Scientist: The site on this DUF4406 domain-containing protein, from unclassified Caudoviricetes, mixes greasy and polar side chains across helices and a loop. How does a nanobody cover the greasy ones without stranding the polar ones away from water?

The target is: MIIYLAGKITGNPEYRKQFAAAKAELEAEGHIVLNPAELPEGMSPAAYMRICFAMIDTADELRVIRGWERSSGATLEVPYCIYIGKPVRNVYGQRVGVGVE

The starting nanobody is: QVQLQESGGGLVQPGGSLRLSCAASGSLSGLYVMGWYRQTPGNQRELVATISRIGFRHYADSLKGRFTISRENAENTVYLQMNSLKPEDTAIYYCKYNSLGRDFQIYEYWGQGTQVTVSS

In silico complex, binder last:
Amino acid sequence: MIIYLAGKITGNPEYRKQFAAAKAELEAEGHIVLNPAELPEGMSPAAYMRICFAMIDTADELRVIRGWERSSGATLEVPYCIYIGKPVRNVYGQRVGVGVE
Amino acid sequence: QVQLQESGGGLVQPGGSLRLSCAASGSLSGLYVMGWYRQTPGNQRELVATISRIGFRHYADSLKGRFTISRENAENTVYLQMNSLKPEDTAIYYCKYNSLGRDFQIYEYWGQGTQVTVSS
């Protein structure tokens, strides 16, 4: 599968390690990983979000990294996936959240 | 522009219940999420629960089962039902509205907070 990683980058000094570890585990399972932590530094927040939403649209599934709930970006990316019917799981493959009304 | 008005906080005995409300004014359209965060002195605001425009809900793992988030569509109001309250739930509870604009800017709005105190 193509998997997009969502998690907290801004204000998280450990983000490179967290995203790299999650990517490595998923690649070992044979997945292609779209990793926003590898994007170049220095773009505007809107530029990052535009690129990230294009990655999400391309991915088969979104996986959240622990602590994603503190990320303004990830907390929008998750319900976006739910709205378009794209699976959202944690890095262990377990579903995230509770149903749609 | 979105404005948030919180209510329902107060003093309650352990084991008690409270229902918090957050009314959002303004135009709520597009991709957005509303939720509750809480904060104790000297700590970061931590997630309690979120609910999306279409009703997708997420809870902090430690609070699942005791707290329920819900939404009243007609009034743009989000509720947090808090049951079996413990002294460790004492905090300022903040309503948050988070949206993605057509320009891909993230817009965040916070309420002013409502105090919940659980004490005998």

Colleague: Every verdict on binding here, like every structure, is computed rather than measured. Numbering runs sequentially along each chain, with no antibody scheme. Each step modifies the best design so far, the reference, and is judged against it.

Scientist: Do arginine in place of Gly55 and tyrosine in place of Phe104 make the binder stick better?

Colleague: No, predicted binding stays roughly where it was, so neither is kept. Position 55, in CDR2, only grazes the target's loop either way. In CDR3, tyrosine covers the target's Ala46, Met49, Arg50 and Phe53 just as phenylalanine does.

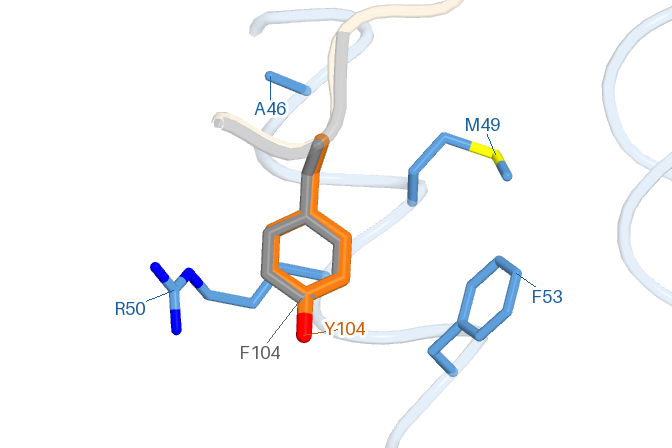
Tyrosine in place of Phe104, with the old side chain gray, the new orange, and target Ala46, Met49, Arg50 and Phe53 blue. Throughout, dashed lines are the polar contacts of just the one model drawn; a bond that most other predictions lack is treated as absent in the text.

Scientist: Is the binder worse with alanine in place of Ser52 and tyrosine in place of Ile106?

Colleague: Yes, it is predicted to bind far worse, and no reliable complex emerges. In the reference, CDR2's Ser52 skims target Pro79, while CDR3's Ile106 nestles against target Met49, Ser72 and Leu76. A ring may be too bulky there, though either substitution could be responsible.

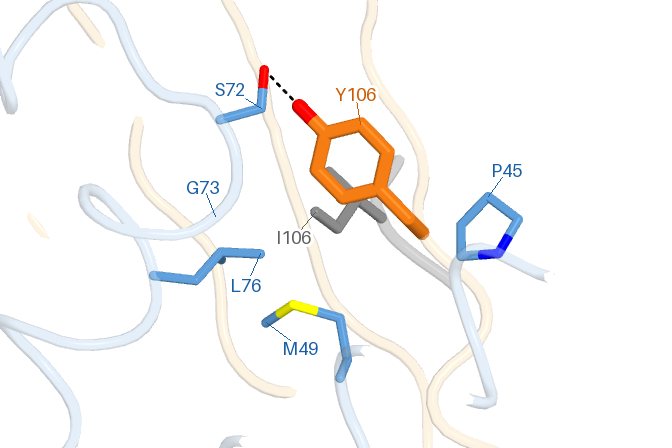
Tyrosine in place of Ile106, near target Met49, Ser72 and Leu76.

Scientist: Would asparagine in place of Phe56 and tryptophan in place of His58 make binding worse or better?

Colleague: Worse, by prediction. In CDR2, Phe56 lies against target Val78, Ile82, Gly97 and Val98; asparagine retains only Ile82. Tryptophan keeps target Trp68 but exchanges Glu69 for Val78 and Pro79. The binder's Tyr37 and Arg57 also lose hydrogen bonds to the target's backbone, so the damage is hard to assign.

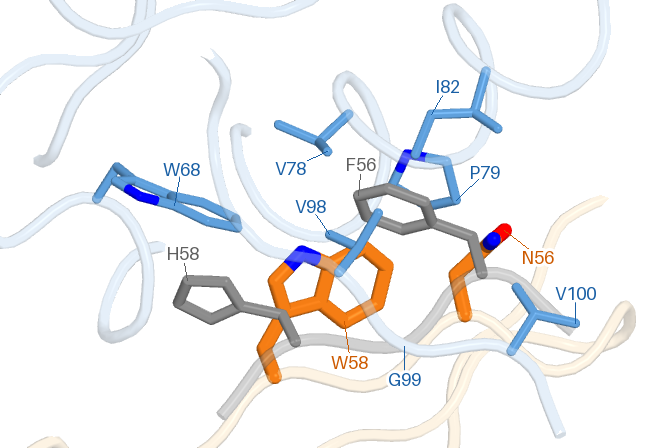
Tryptophan in place of His58 and asparagine in place of Phe56, near target Trp68, Val78, Pro79 and Ile82.

Scientist: Would leucine in place of Ser52 and proline in place of Ile54 tighten or loosen the grip?

Colleague: Loosen it greatly, with no dependable placement predicted. The binder's Ile54 normally rests on target Ile82, Tyr83 and Val100. Proline restricts the backbone and might distort CDR2, or leucine might crowd target Pro79.

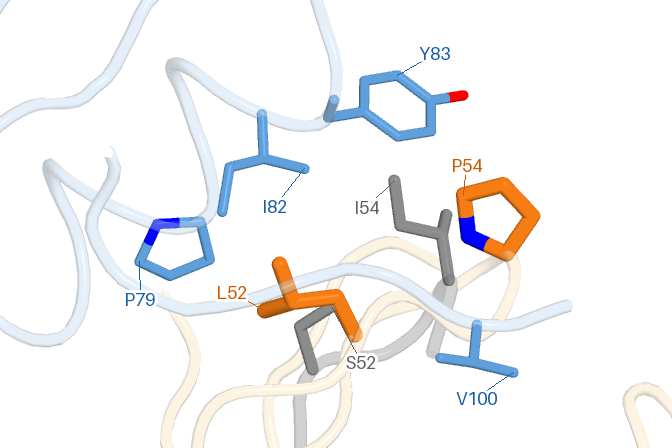
Proline in place of Ile54 and leucine in place of Ser52, near target Pro79, Ile82, Tyr83 and Val100.

Scientist: Do alanine in place of Gly55 and asparagine in place of Gln105 improve binding?

Colleague: No, computed binding hardly moves, and the reference stands. Alanine, like glycine, just brushes the target's loop. The shorter asparagine in CDR3 draws back from target Ala46, suggesting that contact matters little.

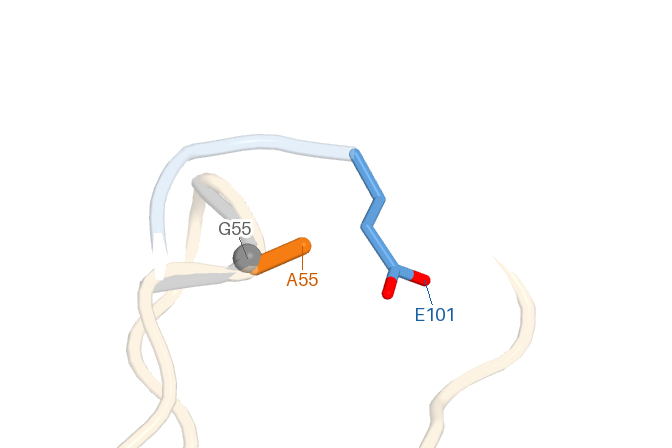
Alanine in place of Gly55, near target Glu101.

Scientist: Is binding worse with glutamate in place of Ser52 and tryptophan in place of Tyr59?

Colleague: Yes, much worse in the prediction. Glutamate presses on target Pro79, tryptophan in CDR2 nearly lets go of target Val98, and the binder's Leu31 loses target Phe53. Placing a charge against a nonpolar ring could be costly, but that effect isn't isolated.

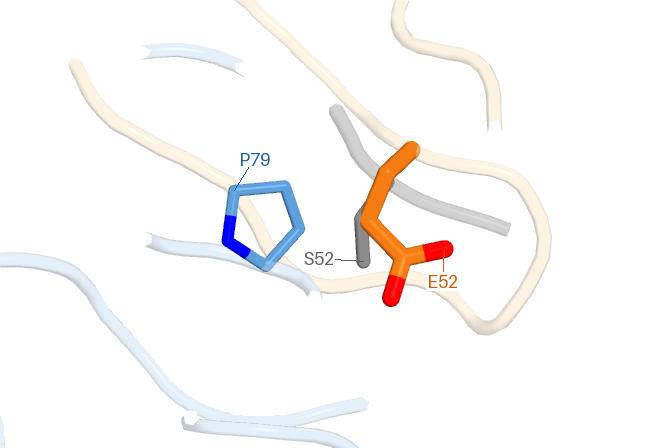
Glutamate in place of Ser52, near target Pro79.

Scientist: Hypothetically, would tyrosine in place of Leu100 and tryptophan in place of Ile106 be worse or better?

Colleague: Far worse for predicted binding, with no trustworthy arrangement to inspect. The original CDR3 pair covers target Phe53, Met49, Ser72 and Leu76. Large aromatics may not fit against those helices.

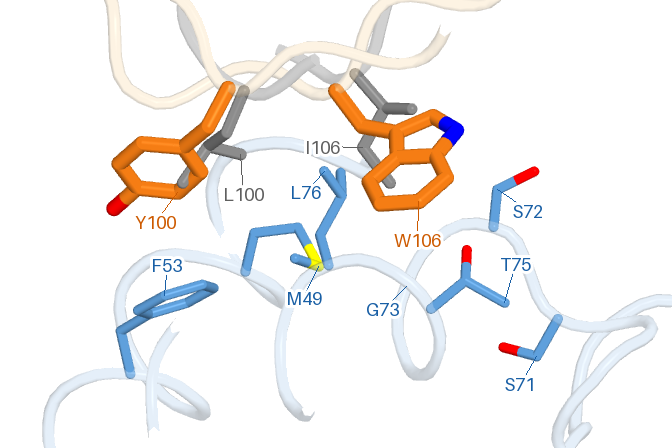
Tryptophan in place of Ile106 and tyrosine in place of Leu100, overlaid on the reference's pose near target Met49, Phe53 and Leu76.

Scientist: Would alanine in place of Phe56 tighten or loosen the hold?

Colleague: Loosen it sharply, the prediction says, leaving the binder's position uncertain. This lone substitution removes the ring bridging the target's helical Val78 and Ile82 and its loop at Gly97 and Val98. That ring is probably a hydrophobic anchor that a methyl group cannot replace.

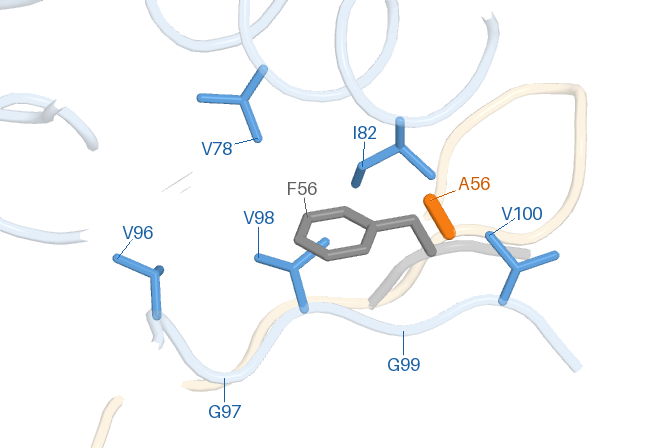
Alanine in place of Phe56, near target Val78, Ile82, Gly97 and Val98.

Scientist: Does tyrosine in place of Leu31 make it stick better?

Colleague: No, modelled binding worsens. This CDR1 leucine sits among target Phe53, Leu76, Pro79 and Tyr80. Tyrosine keeps Leu76 and Tyr80 and hydrogen-bonds to their backbone, but loses Phe53 and Pro79. The new bonds apparently don't repay the poorer fit.

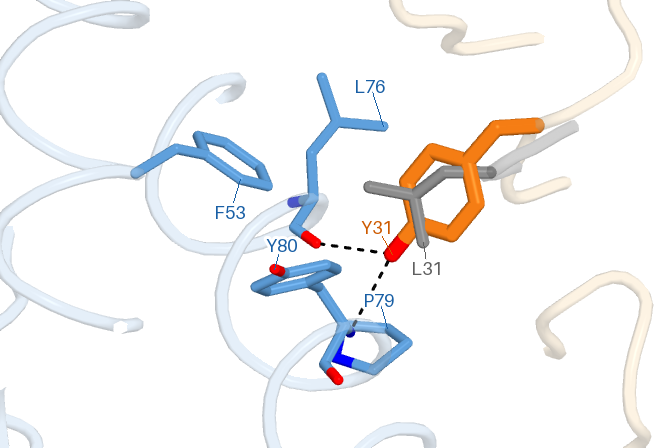
Tyrosine in place of Leu31, near target Phe53, Leu76, Pro79 and Tyr80.

Scientist: Is it a worse binder with serine in place of Glu108?

Colleague: No, it is expected to bind about the same, and glutamate stays. Either CDR3 residue hydrogen-bonds to target Ser72, so the charge seems dispensable. An added bond from the binder's Lys96 to that target serine brings no evident benefit.

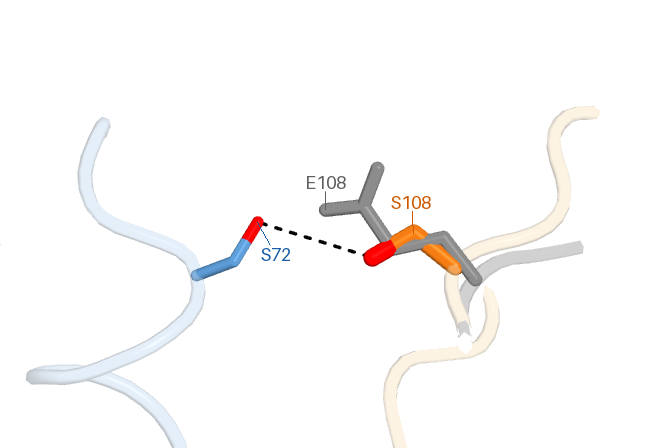
Serine in place of Glu108, near target Ser72.

Scientist: Would serine in place of Leu31 and threonine in place of Ser99 make things worse or better?

Colleague: Much worse, as predicted, and no convincing complex forms. CDR3's Ser99 has only glancing contact with target Leu76, so I suspect the loss of the binder's greasy Leu31, though threonine may contribute.

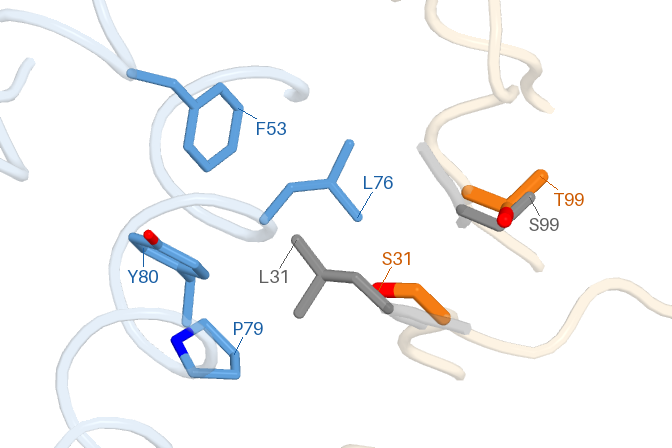
Serine in place of Leu31 and threonine in place of Ser99, near target Phe53, Leu76, Pro79 and Tyr80.

Scientist: Would phenylalanine in place of Leu31 and tyrosine in place of Leu100 tighten or loosen the grip?

Colleague: Loosen it considerably, in the model. Phenylalanine gives up target Phe53 and Tyr80, while tyrosine keeps Phe53 and adds Met49 and Leu76. CDR2 gains a backbone bond to target Glu101 but loses other contacts, including His58's bond to target Glu69. Together, the rings may nudge the whole binder out of register.

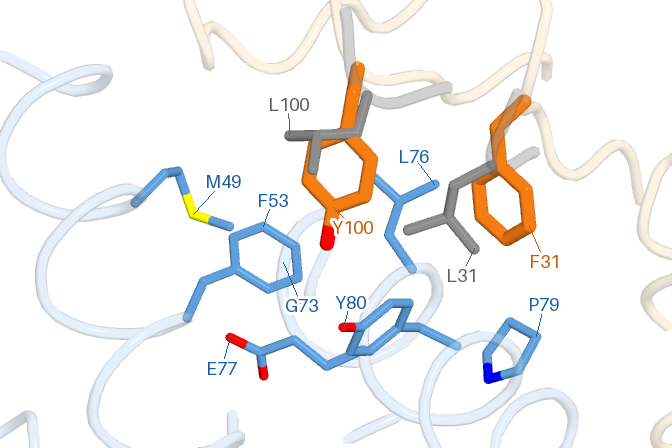
Phenylalanine in place of Leu31 and tyrosine in place of Leu100, near target Met49, Phe53, Leu76 and Pro79.

Scientist: Does tryptophan in place of His58, by itself, help the binder stick?

Colleague: Yes, predicted binding improves, and this becomes the reference. Tryptophan still lies against target Trp68 and Glu69 and reaches Thr75 and Pro79, while the binder's Val33 also settles on Pro79. Histidine's hydrogen bond disappears, as do bonds from the binder's Tyr37 and Asn98, but broader packing seems to outweigh them. That points to asparagine at 56 as the trouble in the earlier pairing.

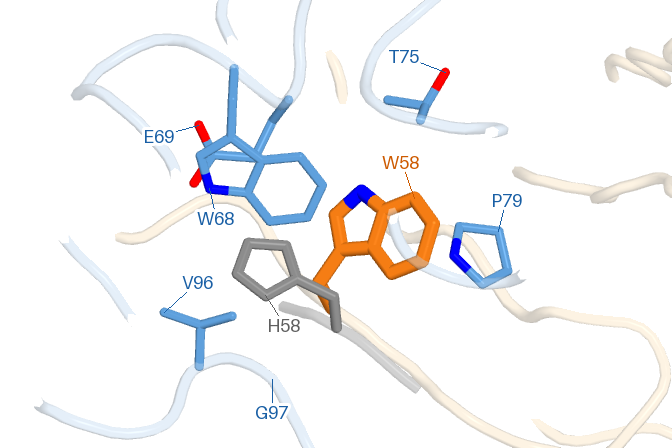
Tryptophan in place of His58, near target Trp68, Glu69, Thr75 and Pro79.

Scientist: Is binding worse with isoleucine in place of Arg57 and aspartate in place of Trp58?

Colleague: Yes, far worse by computation, with no credible docking. CDR2's Arg57 pairs backbone to backbone with target Val98 in the reference. Aspartate discards the neighbouring ring and may repel target Glu69, although isoleucine could share the blame.

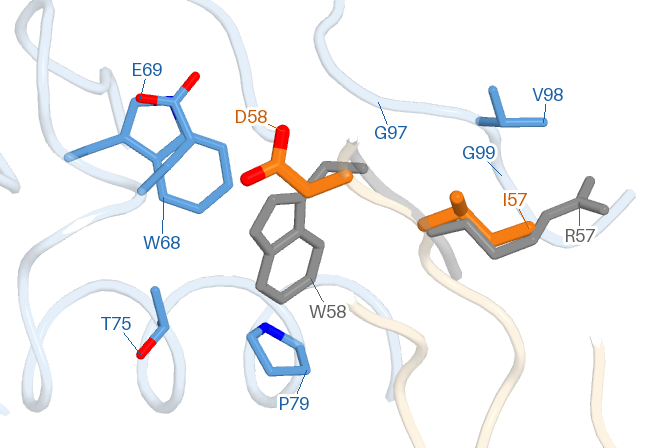
Aspartate in place of Trp58 and isoleucine in place of Arg57, overlaid on the reference's pose near target Trp68, Glu69 and Val98.

Scientist: Would threonine in place of Leu31 be worse or better?

Colleague: Worse for predicted binding. Leucine in this reference meets target Phe53, Leu76 and Tyr80, whereas threonine scarcely reaches Leu76. It is probably too short and polar for that patch.

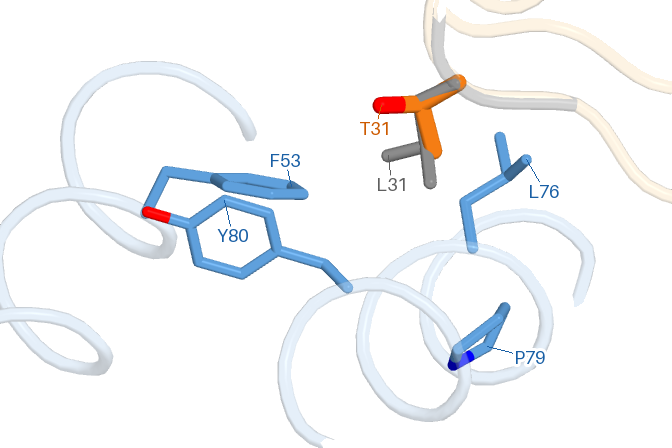
Threonine in place of Leu31, near target Phe53, Leu76 and Tyr80.

Scientist: Would isoleucine in place of both Leu31 and Arg57 tighten or loosen the hold?

Colleague: Loosen the predicted hold a great deal. The binder's Ile31 keeps target Leu76 and Tyr80 but misses Phe53, perhaps because it branches closer to the backbone. Its Ile57 preserves both the packing and the backbone bond with target Val98. These contacts don't explain so large a drop.

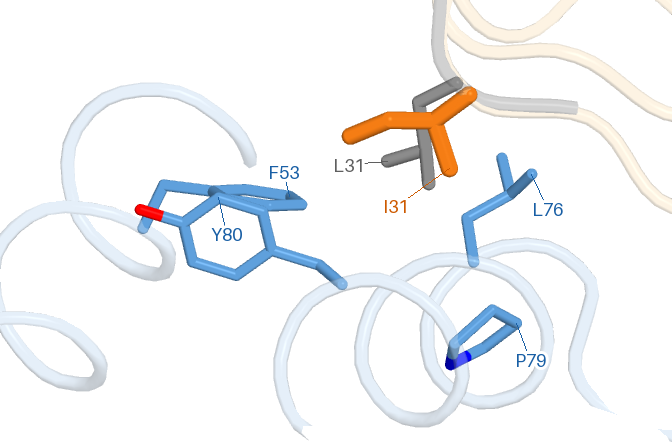
Isoleucine in place of Leu31, near target Phe53, Leu76 and Tyr80.

Scientist: Do isoleucine in place of Asn98 and asparagine in place of Gln105 make it stick better?

Colleague: Yes, modelled binding improves, and both carry forward. In the outgoing reference, CDR3's Asn98 only skirts target Ser72, Thr75 and Leu76; isoleucine sits against Leu76. The binder's Leu100 joins it there, Glu108 bonds to target Ser72, and Ser52 takes over from Trp58 on target Pro79. Asparagine at 105 again retreats from target Ala46 and belongs to an earlier neutral pair, so isoleucine is the likelier contributor, though this step doesn't isolate it.

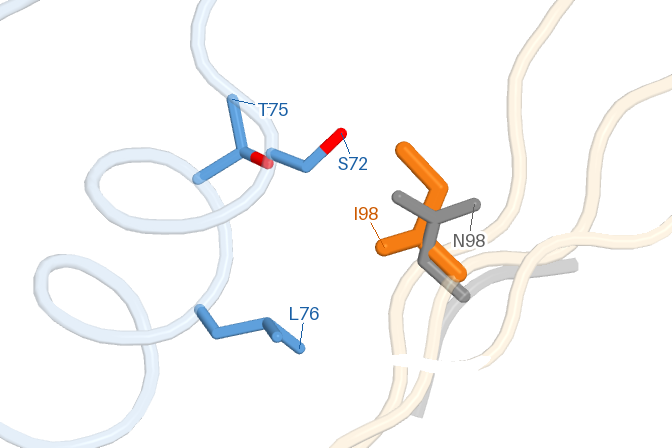
Isoleucine in place of Asn98, near target Ser72, Thr75 and Leu76.

Scientist: Is the binder worse with glycine in place of Ser99 and tyrosine in place of Phe104?

Colleague: No, it is predicted to bind better, and both are kept. Position 99 still grazes target Leu76, and the ring at 104 still covers target Ala46, Met49, Arg50 and Phe53, so the contacts offer no explanation. Glycine might let CDR3 relax, but neither substitution can take sole credit.

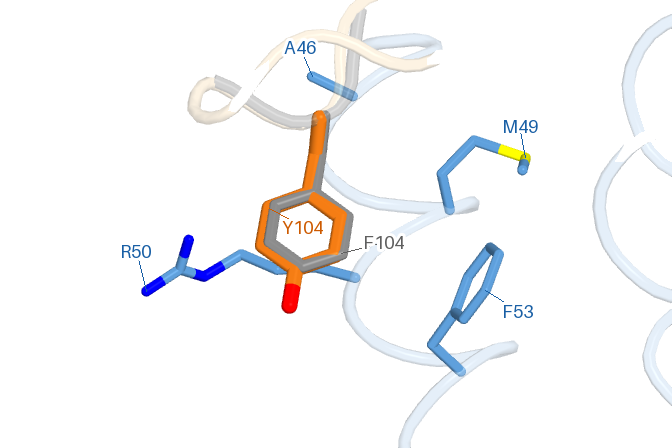
Tyrosine in place of Phe104, near target Ala46, Met49, Arg50 and Phe53.

Scientist: Which design comes out best overall?

Colleague: The one carrying Trp58, Ile98, Gly99, Tyr104 and Asn105. It is predicted to bind far better than the start, with a confidently modelled interface.

Its sequence is: QVQLQESGGGLVQPGGSLRLSCAASGSLSGLYVMGWYRQTPGNQRELVATISRIGFRWYADSLKGRFTISRENAENTVYLQMNSLKPEDTAIYYCKYIGLGRDYNIYEYWGQGTQVTVSS

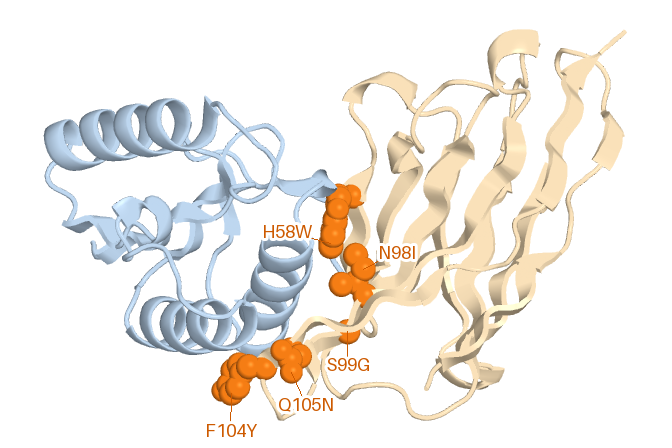
The whole final complex, with the target pale blue, the binder pale orange, and side chains that differ from the start as orange spheres.

Scientist: So what does this target want from a binder?

Colleague: The predictions favor closely fitted hydrophobic packing. On the binder, that means leucine at 31 for the target's Phe53 and Tyr80 patch, phenylalanine at 56 between helix and loop, and tryptophan at 58 beside target Trp68. CDR3 does best with aliphatic residues at 98, 100 and 106 around target Leu76, and an aromatic at 104. Hydrogen bonds from binder positions 57 and 108 to target Val98 and Ser72 complete the interface.

The predictions disfavor shrinking position 56 or replacing Leu31, even with something that adds hydrogen bonds. Less certainly, since the evidence comes from paired substitutions, they also warn against changing Ser52 or putting proline at 54, isoleucine at 57, aspartate at 58, or bulky rings at 100 and 106.